Mutating a minibinder against a Bryobacterales aldehyde dehydrogenase

An isoleucine on one of the target's helices was the landmark of this site, with the starting minibinder's hydrophobic side chains gathered around it and charged target residues nearby. The target was a sequence from a Bryobacterales aldehyde dehydrogenase, possibly just one domain. All structures and binding changes here were computed predictions, with nothing measured in the lab.

Target: MALETKEVISTLNDLIETCKDGGEGFRTAAEHVSSPITKSLFSEFSSQRSKFASELQVEVTRLGGEAQKSGSISGAAHRGWLDLKSAVTKGDDSAIVAEAERGEDNAKKHYREAVSKDLPTEVRSIVERQARSVQEAHDKVRSLEVKTSHGGATTY

Starting binder, 78 residues: DEPKEYVLSLFEQNPGINAFQLAELFYELDEKKGLRAFEVAREYLRERAGEDPEAAKLLEDVIFFERIYRKARRAARQ

Modelled complex:
């Protein structure tokens, strides 16, 4: 079924908010991790999410909507990235990486919900591409949590 | 050729090793010993990627992490 334009705009603004939160989360995480490769990886993902937010803002504007300018959802204690401040205070890369994976789990969920909707073709193409990139980013972050080279049995 | 043999043995002795773990080892070998571990790994995996989907995926990931390492290297200089 086709979505009304207001529903498309609402969906895109939800993703903009998610990407803004991820961009800030990855930026902060990159500043506080000690591993150079993890720092570089998180910096790249921060830039990616900023780019994604901008792409979606263009689409909202094309649809005649008001594009969301900021991330952060008022008062939501269980959103991804909410424990990042605690993780960085702990000073442990493992804690920061775990928080990033939780943030990416949240991003994947929001993209999956958006893709399940009947989006217009042009918008769908953008959202599906971004969804694939978010999945890939999540997989890279998850790979950072393996503590030993031979302890990670895969059951899938 | 001992460094090349060592890199290749990692693939044979650790079939479940993920690309991040390999990249950390290759980074140390390349940066601290001047070896070409990333290059050796790419060639080994490229030869197998056409017939082994796991090698193709690992090749993609090794290429990705090599780029990330080089980016981290440049940032550390500035």
């Amino acid at each position: 079924m086709a979505l009304e334009t207001k529903e498309v705009i609402s969906t895109l603004n939800d993703l903009i908010e998610t990407c803004k939160d991820g961009g800030e989360g990855f930026r902060t995480a990159a500043e506080h991790v000690s591993s150079p490769i993890t720092k570089s990886l998180f910096s790249e993902f921060s830039s990616q999410r900023s780019k994604f937010a901008s792409e979606l803002q263009v689409e909202v504007t094309r649809l005649g909507g008001e594009a969301q300018k900021s991330g952060s959802i008022s008062g939501a204690a269980h959103r991804g990235w909410l424990d990042l401040k605690s993780a960085v205070t702990k000073g442990d890369d493992s804690a920061i990486v775990a928080e990033a994976e939780r943030g990416e789990d949240n991003a994947k969920k929001h993209y999956r919900e958006a893709v399940s909707k009947d989006l217009p073709t042009e918008v769908r193409s953008i959202v599906e591409r971004q969804a694939r990139s978010v999945q890939e980013a999540h997989d890279k972050v998850r790979s950072l949590e393996v503590k030993t080279s031979h302890g990670g049995a895969t059951t899938y | 050729d001992e460094p090349k043999e060592y890199v290749l043995s990692l693939f044979e002795q650790n079939p479940g090793i993920n690309a991040f773990q390999l990249a950390e080892l290759f980074y140390e070998l390349d940066e601290k010993k001047g070896l070409r571990a990333f290059e050796v790994a790419r060639e080994y995996l490229r030869e197998r990627a056409g017939e082994d989907p796991e090698a193709a995926k690992l090749l993609e990931d090794v290429i990705f992490f090599e780029r990330i390492y080089r980016k981290a290297r440049r940032a550390a200089r500035q």

That isoleucine was target Ile37. The binder approached it mainly with helix 4, helped by Phe20 on helix 2, and formed salt bridges to target Glu44 and Lys140. Each step mutated the working design, meaning the best binder up to that point, and was compared with it.

Step 1. Asp61Asn + Ile68Val changed two helix 4 residues. Asp61 had formed a salt bridge with target Lys140, while Ile68 had packed against target Ile37, Ser40 and Leu41 and made a backbone hydrogen bond to Ser40. The variant was predicted to bind less strongly and had no reliable pose. Losing the charge, trimming the hydrophobic side chain, or both could have been responsible.

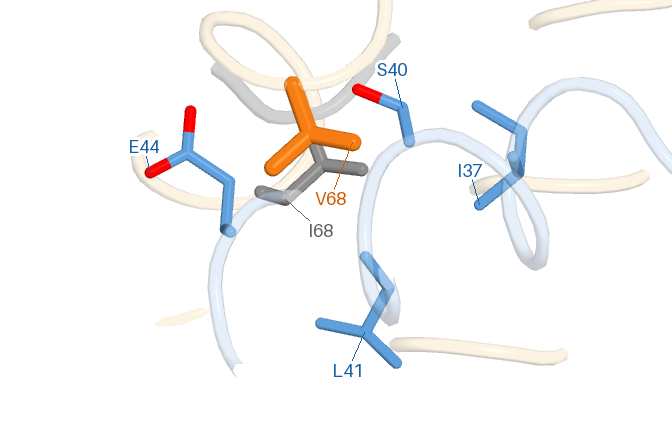
Ile68Val near target Ile37, Ser40, Leu41 and Glu44, with the old side chain gray, the new one orange and target residues blue. In every panel, a dashed line is a polar contact in that particular model; only those that persist from model to model count as bonds in the text.

Step 2. Tyr69His replaced a helix 4 ring resting on target Ile37. In the prediction, this binder performed like the working design and was not adopted. Histidine kept the contact, suggesting that a smaller, more polar ring could do the same job.

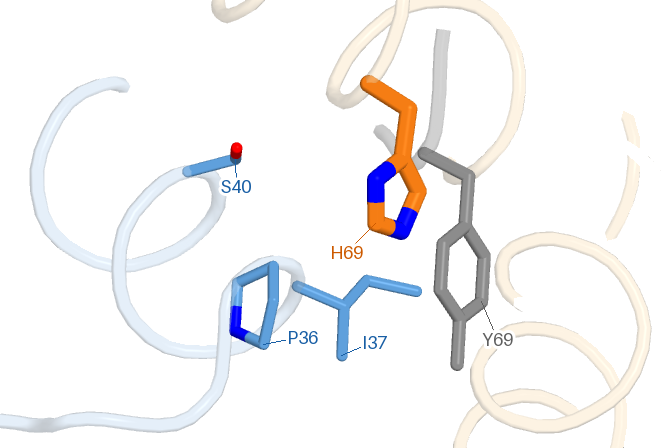
Tyr69His with target Pro36, Ile37 and Ser40.

Step 3. Phe20Tyr + Phe65Arg altered two rings on target Ile37; Phe20 had also touched target Leu144, and Phe65 target Lys140. Predicted binding deteriorated, and no placement could be trusted. Arginine plausibly brought an unwelcome positive charge toward Lys140, though this pair alone could not assign blame.

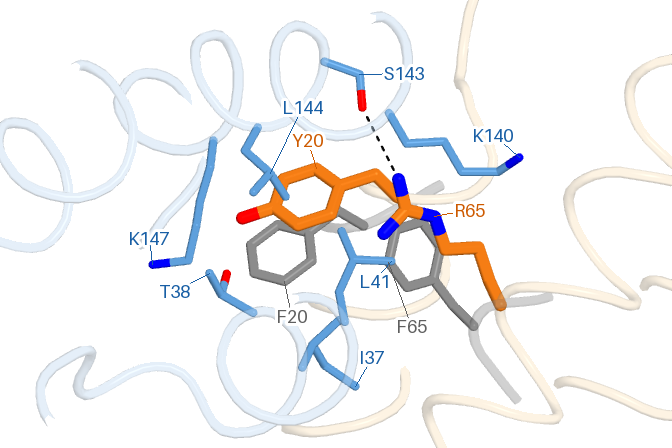
Phe65Arg and Phe20Tyr with target Ile37, Thr38, Leu41, Lys140, Ser143, Leu144 and Lys147.

Step 4. Asn18Leu + Phe65Asp combined a loop residue that had grazed target Ser143 and Val146 with the ring lying against target Ile37 and Lys140. The pair helped predicted binding greatly and became the working design. The pose shifted: Asp65 formed a salt bridge with Lys140, Asp61 lost its own, and Ile68 left Ile37. Leu18 made no consistent target contact. The new salt bridge was a tempting explanation, but it was only one of several simultaneous changes.

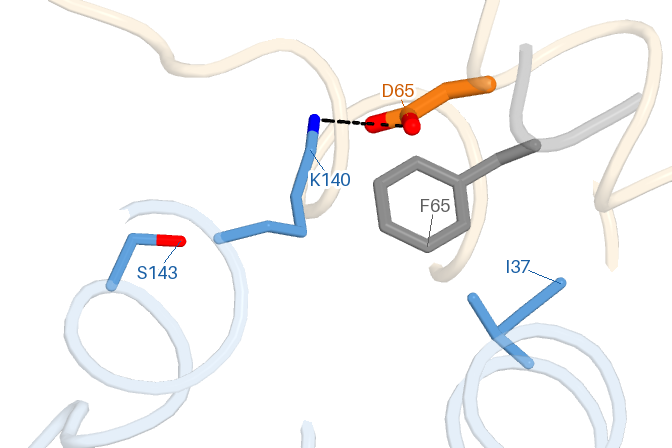
Phe65Asp with target Ile37, Lys140 and Ser143.

Step 5. Phe20Leu + Ala72Met came next. In the shifted pose, Phe20 had lain against target Ser143 and Leu144, and Ala72 on helix 4 had made a backbone hydrogen bond to target Ser40. The variant was a far weaker predicted binder, without a dependable pose. Leucine may have covered less surface than the ring, or methionine may have crowded a close approach of the helices.

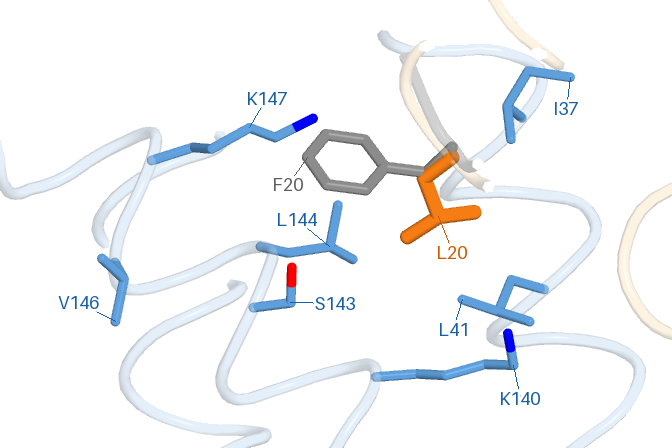
Phe20Leu with target Ile37, Leu41, Lys140, Ser143, Leu144, Val146 and Lys147.

Step 6. Asn14Trp enlarged a loop residue that had only brushed target Thr154. The variant was expected to bind much less strongly and could not be placed with confidence. So faint an original contact did not explain the drop, although a bulky indole might have disturbed the loop.

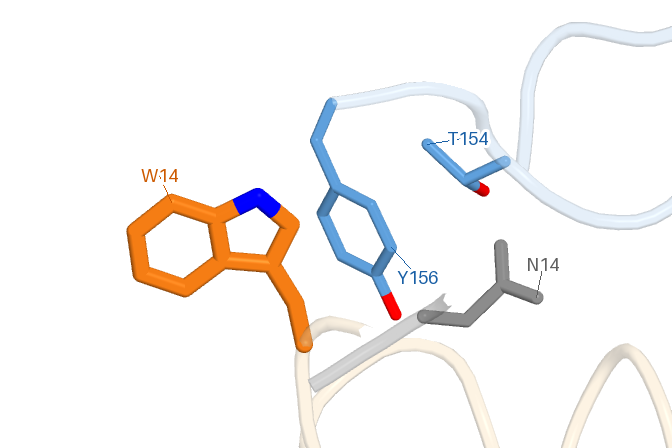
Asn14Trp, with the variant laid onto the earlier design's pose, near target Thr154 and Tyr156.

Step 7. Asp65Phe gave up the salt bridge to target Lys140 and restored the original ring. This binder far outperformed the working design in the prediction and took its place. Phe65 packed against target Ile37 and Lys140, and Asp61 regained its salt bridge. Lysine has a greasy stem and a charged tip, so a ring and a separate acid probably satisfied both. Only Leu18 now differed from the start, which pointed to it as the source of the step 4 gain.

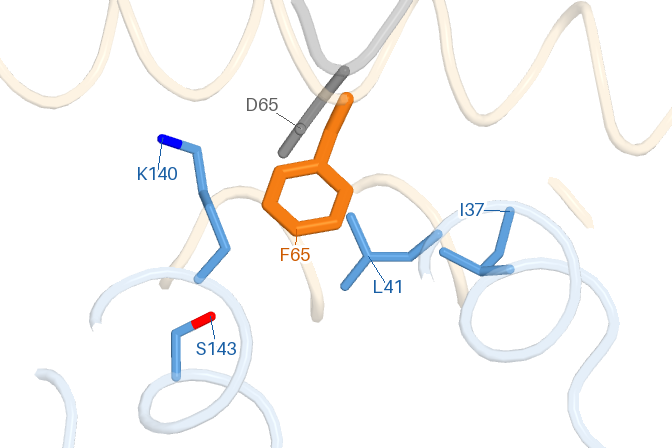
Asp65Phe with target Ile37, Leu41, Lys140 and Ser143.

Step 8. Glu24Lys + Ala72Leu touched both contacting helices. Glu24 on helix 2 had hydrogen-bonded to target Ser35 and leaned on Ile37; Ala72 had met target Pro36 while keeping its backbone bond to Ser40. Modelled binding deteriorated sharply, leaving no credible pose. Lysine cannot accept a hydrogen bond as glutamate does, and leucine needs more room than alanine, so either could have hurt.

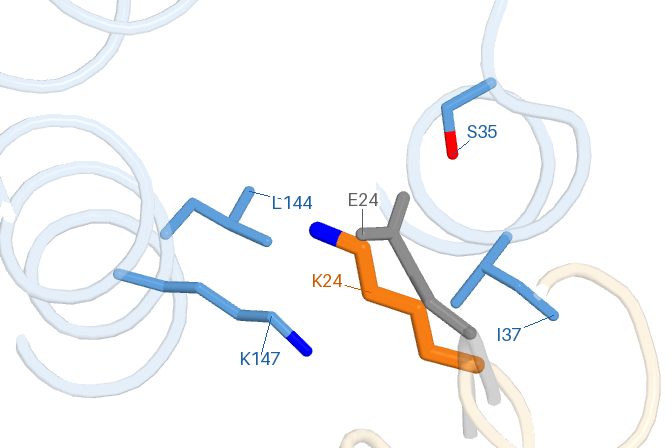
Glu24Lys with target Ser35, Ile37, Leu144 and Lys147.

Step 9. Asn14Arg + Lys57Leu changed a loop position and a helix 4 position, neither in steady contact with the target. The pair neither helped nor hurt predicted binding and was set aside. Both new residues also stayed clear of the target. Position 14 thus tolerated a long side chain here, so size alone seemed a poor explanation for step 6.

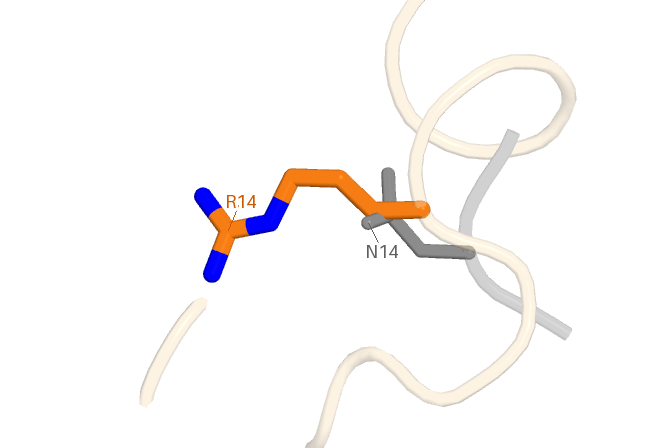
Asn14Arg, with no target residue close enough to draw.

Step 10. Tyr27Met + Phe64Tyr replaced a helix 2 ring on target Pro36 and Ile37 and a helix 4 ring on target Leu41 and Lys140. The result was a much weaker binder by prediction. Both new residues kept those partners, and Tyr64 added packing on target Phe45 and a hydrogen bond to Glu44, but Phe20 lost Ile37. The extra contacts may have come at the expense of fit around that isoleucine.

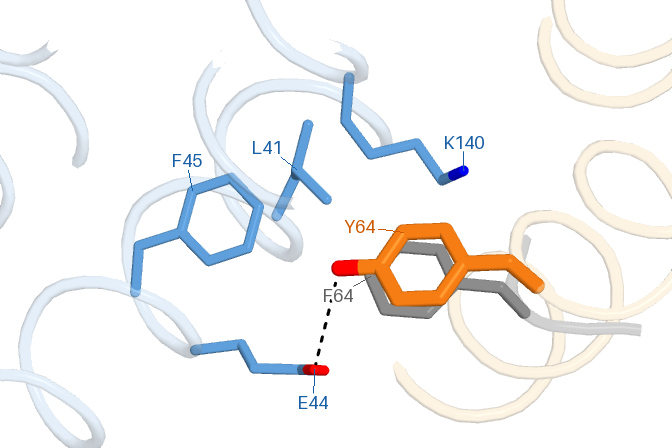
Phe64Tyr with target Leu41, Glu44, Phe45 and Lys140.

Step 11. Pro3Ala changed a helix 1 residue with no lasting target contact. The variant was computed to bind about as strongly, so Pro3 stayed. Binder Ala3, Glu2 and Leu29 now touched target Tyr156, and Leu18 touched target Ser143. Tyr156 ended the target sequence, and contacts with a possibly mobile tail may have been worth little.

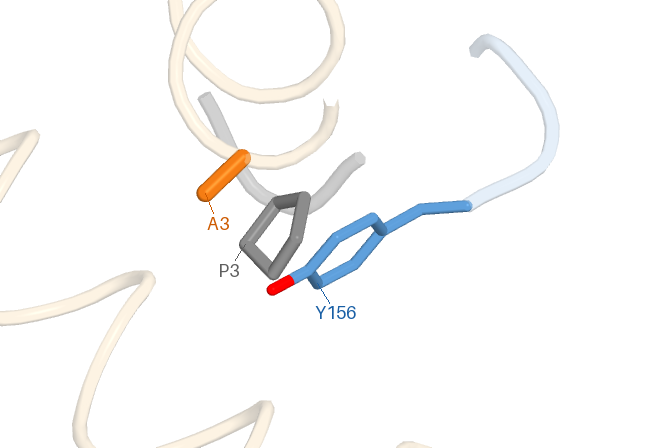
Pro3Ala near target Tyr156, with the old binder laid onto the new pose.

Step 12. Phe20Tyr + Gln21Glu changed the ring on target Ile37 and Leu144 and a neighbor that had skimmed target Val146 and Lys147. This binder matched the working design in the prediction and was not kept. Tyr20 preserved the packing and added a hydrogen bond to target Thr38, while Glu21 only grazed target Val146 and Ser149. Tyrosine's apparent acceptability made Arg65 the likelier culprit in step 3.

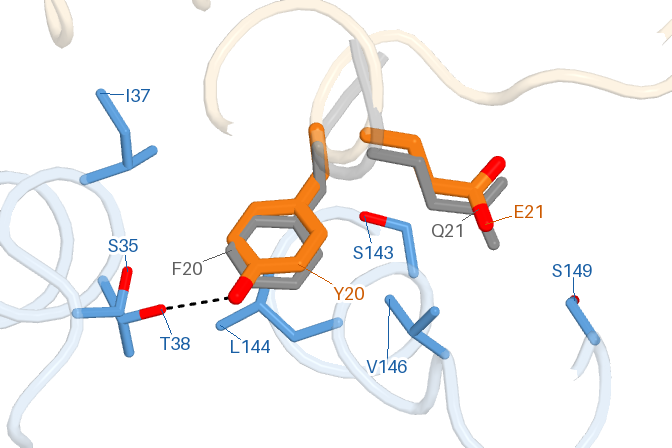
Phe20Tyr and Gln21Glu with target Ser35, Ile37, Thr38, Ser143, Leu144, Val146 and Ser149.

Step 13. Phe20Arg + Phe64Tyr replaced the rings on target Ile37 and Leu144 and on target Leu41 and Lys140, respectively. Predicted binding declined. Arg20 kept Leu144 and hydrogen-bonded to target Thr148 and the backbone of Ser143 and Val146, but left Ile37. Tyr64 retained its packing, while the Glu24 bond to target Ser35 and the Asp61 salt bridge vanished. The new polar contacts apparently did not repay those losses.

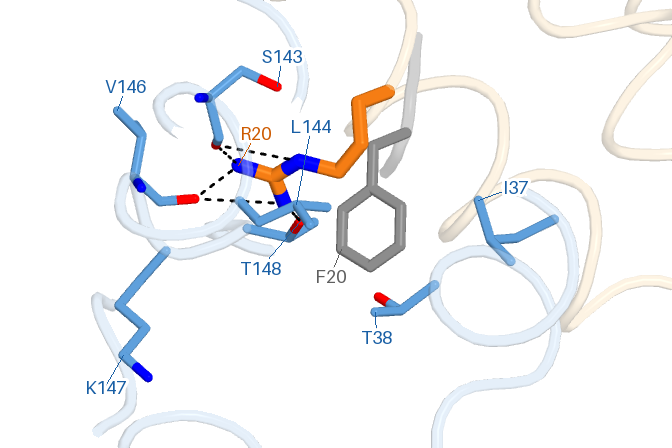
Phe20Arg with target Ile37, Thr38, Ser143, Leu144, Val146, Lys147 and Thr148.

Step 14. Phe65Glu put an acid in place of the ring on target Ile37 and Lys140. It hurt predicted binding badly, and no convincing pose emerged. As in step 7, phenylalanine beat an acid, probably because a carboxylate covers hydrophobic surface poorly.

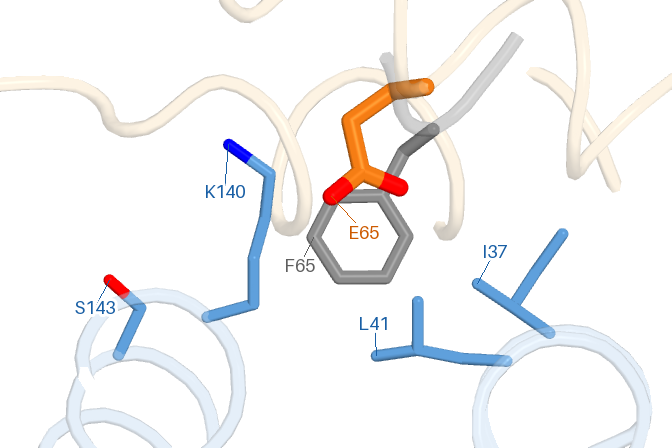
Phe65Glu with target Ile37, Leu41, Lys140 and Ser143.

Step 15. Glu24Gln + Phe65Ile altered the acid contacting target Ser35 and Ile37 and the ring between target Ile37 and Lys140. The variant was by far the weaker predicted binder, with its placement uncertain. Glutamine may have been a poorer partner for serine, or branched isoleucine a poor substitute for a flat ring.

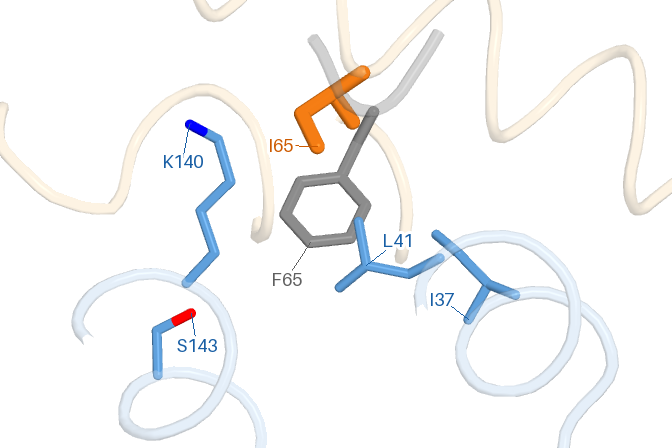
Phe65Ile with target Ile37, Leu41, Lys140 and Ser143.

Step 16. Ala23Leu enlarged a helix 2 residue sitting against target Ile37. The variant was predicted to bind far less strongly. Leu23 still touched Ile37, but the pose moved: Phe20 and Glu24 both left Ile37, Glu24 lost target Ser35, and Phe64 picked up target Glu44. Leucine probably acted as a wedge where there was room for little more than a methyl group.

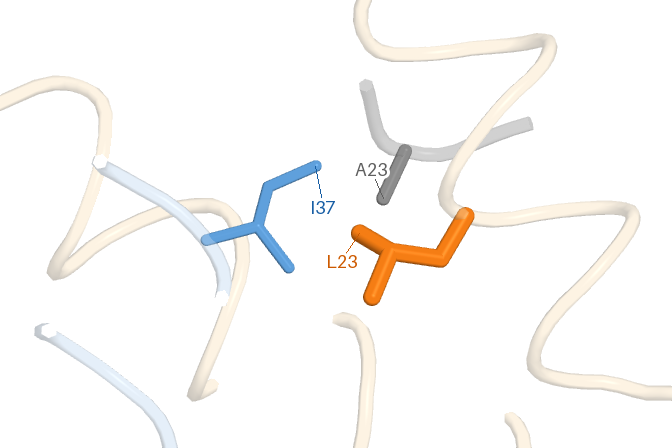
Ala23Leu with target Ile37.

Step 17. Glu24Asn + Ala72Gln shortened the residue reaching target Ser35 and Ile37 and lengthened the one beside target Pro36 and Ser40. This binder fell far short of the working design in the prediction and gave no trustworthy pose. Lost reach or crowding could each explain it, since neither position was ever mutated alone.

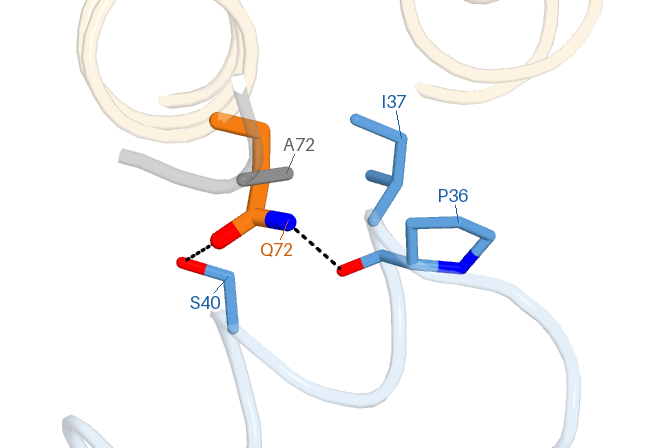
Ala72Gln with target Pro36, Ile37 and Ser40.

Step 18. Gly16Tyr + Phe64Trp enlarged a loop residue without regular target contact and the ring on target Leu41 and Lys140. Computed binding deteriorated greatly. Trp64 kept both partners, reached target Phe45 and hydrogen-bonded to target Glu136, while Tyr16 made no steady contact. These contacts did not explain the loss; an oversized ring or a loop strained without glycine might have.

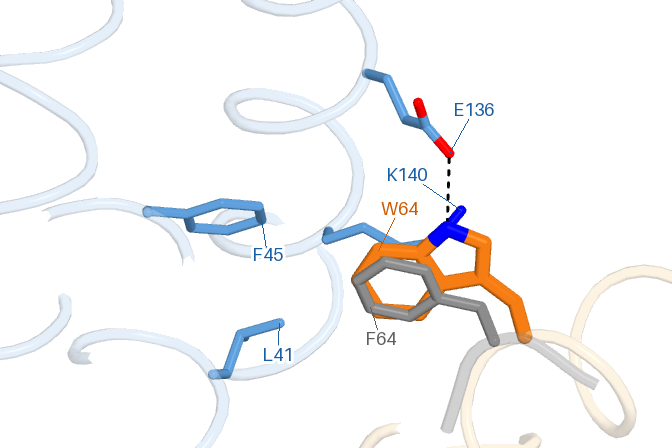
Phe64Trp with target Leu41, Phe45, Glu136 and Lys140.

The best design overall came from step 7: DEPKEYVLSLFEQNPGILAFQLAELFYELDEKKGLRAFEVAREYLRERAGEDPEAAKLLEDVIFFERIYRKARRAARQ

It carried only Asn18Leu, yet was predicted to bind far better than the start, with a confident interface. Leu18 was not among its steady contacts, so any benefit was presumably indirect, perhaps through the loop leading into helix 2.

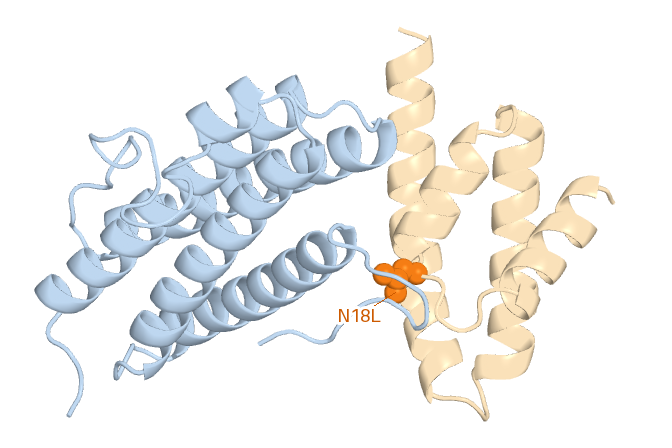
The final complex, with the target pale blue, the binder pale orange and the side chain differing from the start as orange spheres.

The predictions favored a snug, largely hydrophobic cover for target Ile37, made by binder Phe20, Ala23, Tyr27, Phe65, Ile68 and Tyr69. The clearest preferences were phenylalanine at 65 and a small residue at 23, along with leucine in the loop at 18. Position 69 accepted histidine, and position 20 apparently accepted tyrosine. Around this core, the favored design placed Asp61 by target Lys140, Arg67 and Lys71 by target Glu44 (neither was varied), Glu24 by target Ser35, Phe64 on target Leu41, and Ala72 by target Pro36 and Ser40. Support for keeping 24, 27, 61, 64, 68 and 72 came only from paired mutations. The predictions argued against charge at 65, bulk at 23, tryptophan at 14, probably larger residues at 64 and 72, and extra hydrogen bonds gained at the cost of packing on Ile37.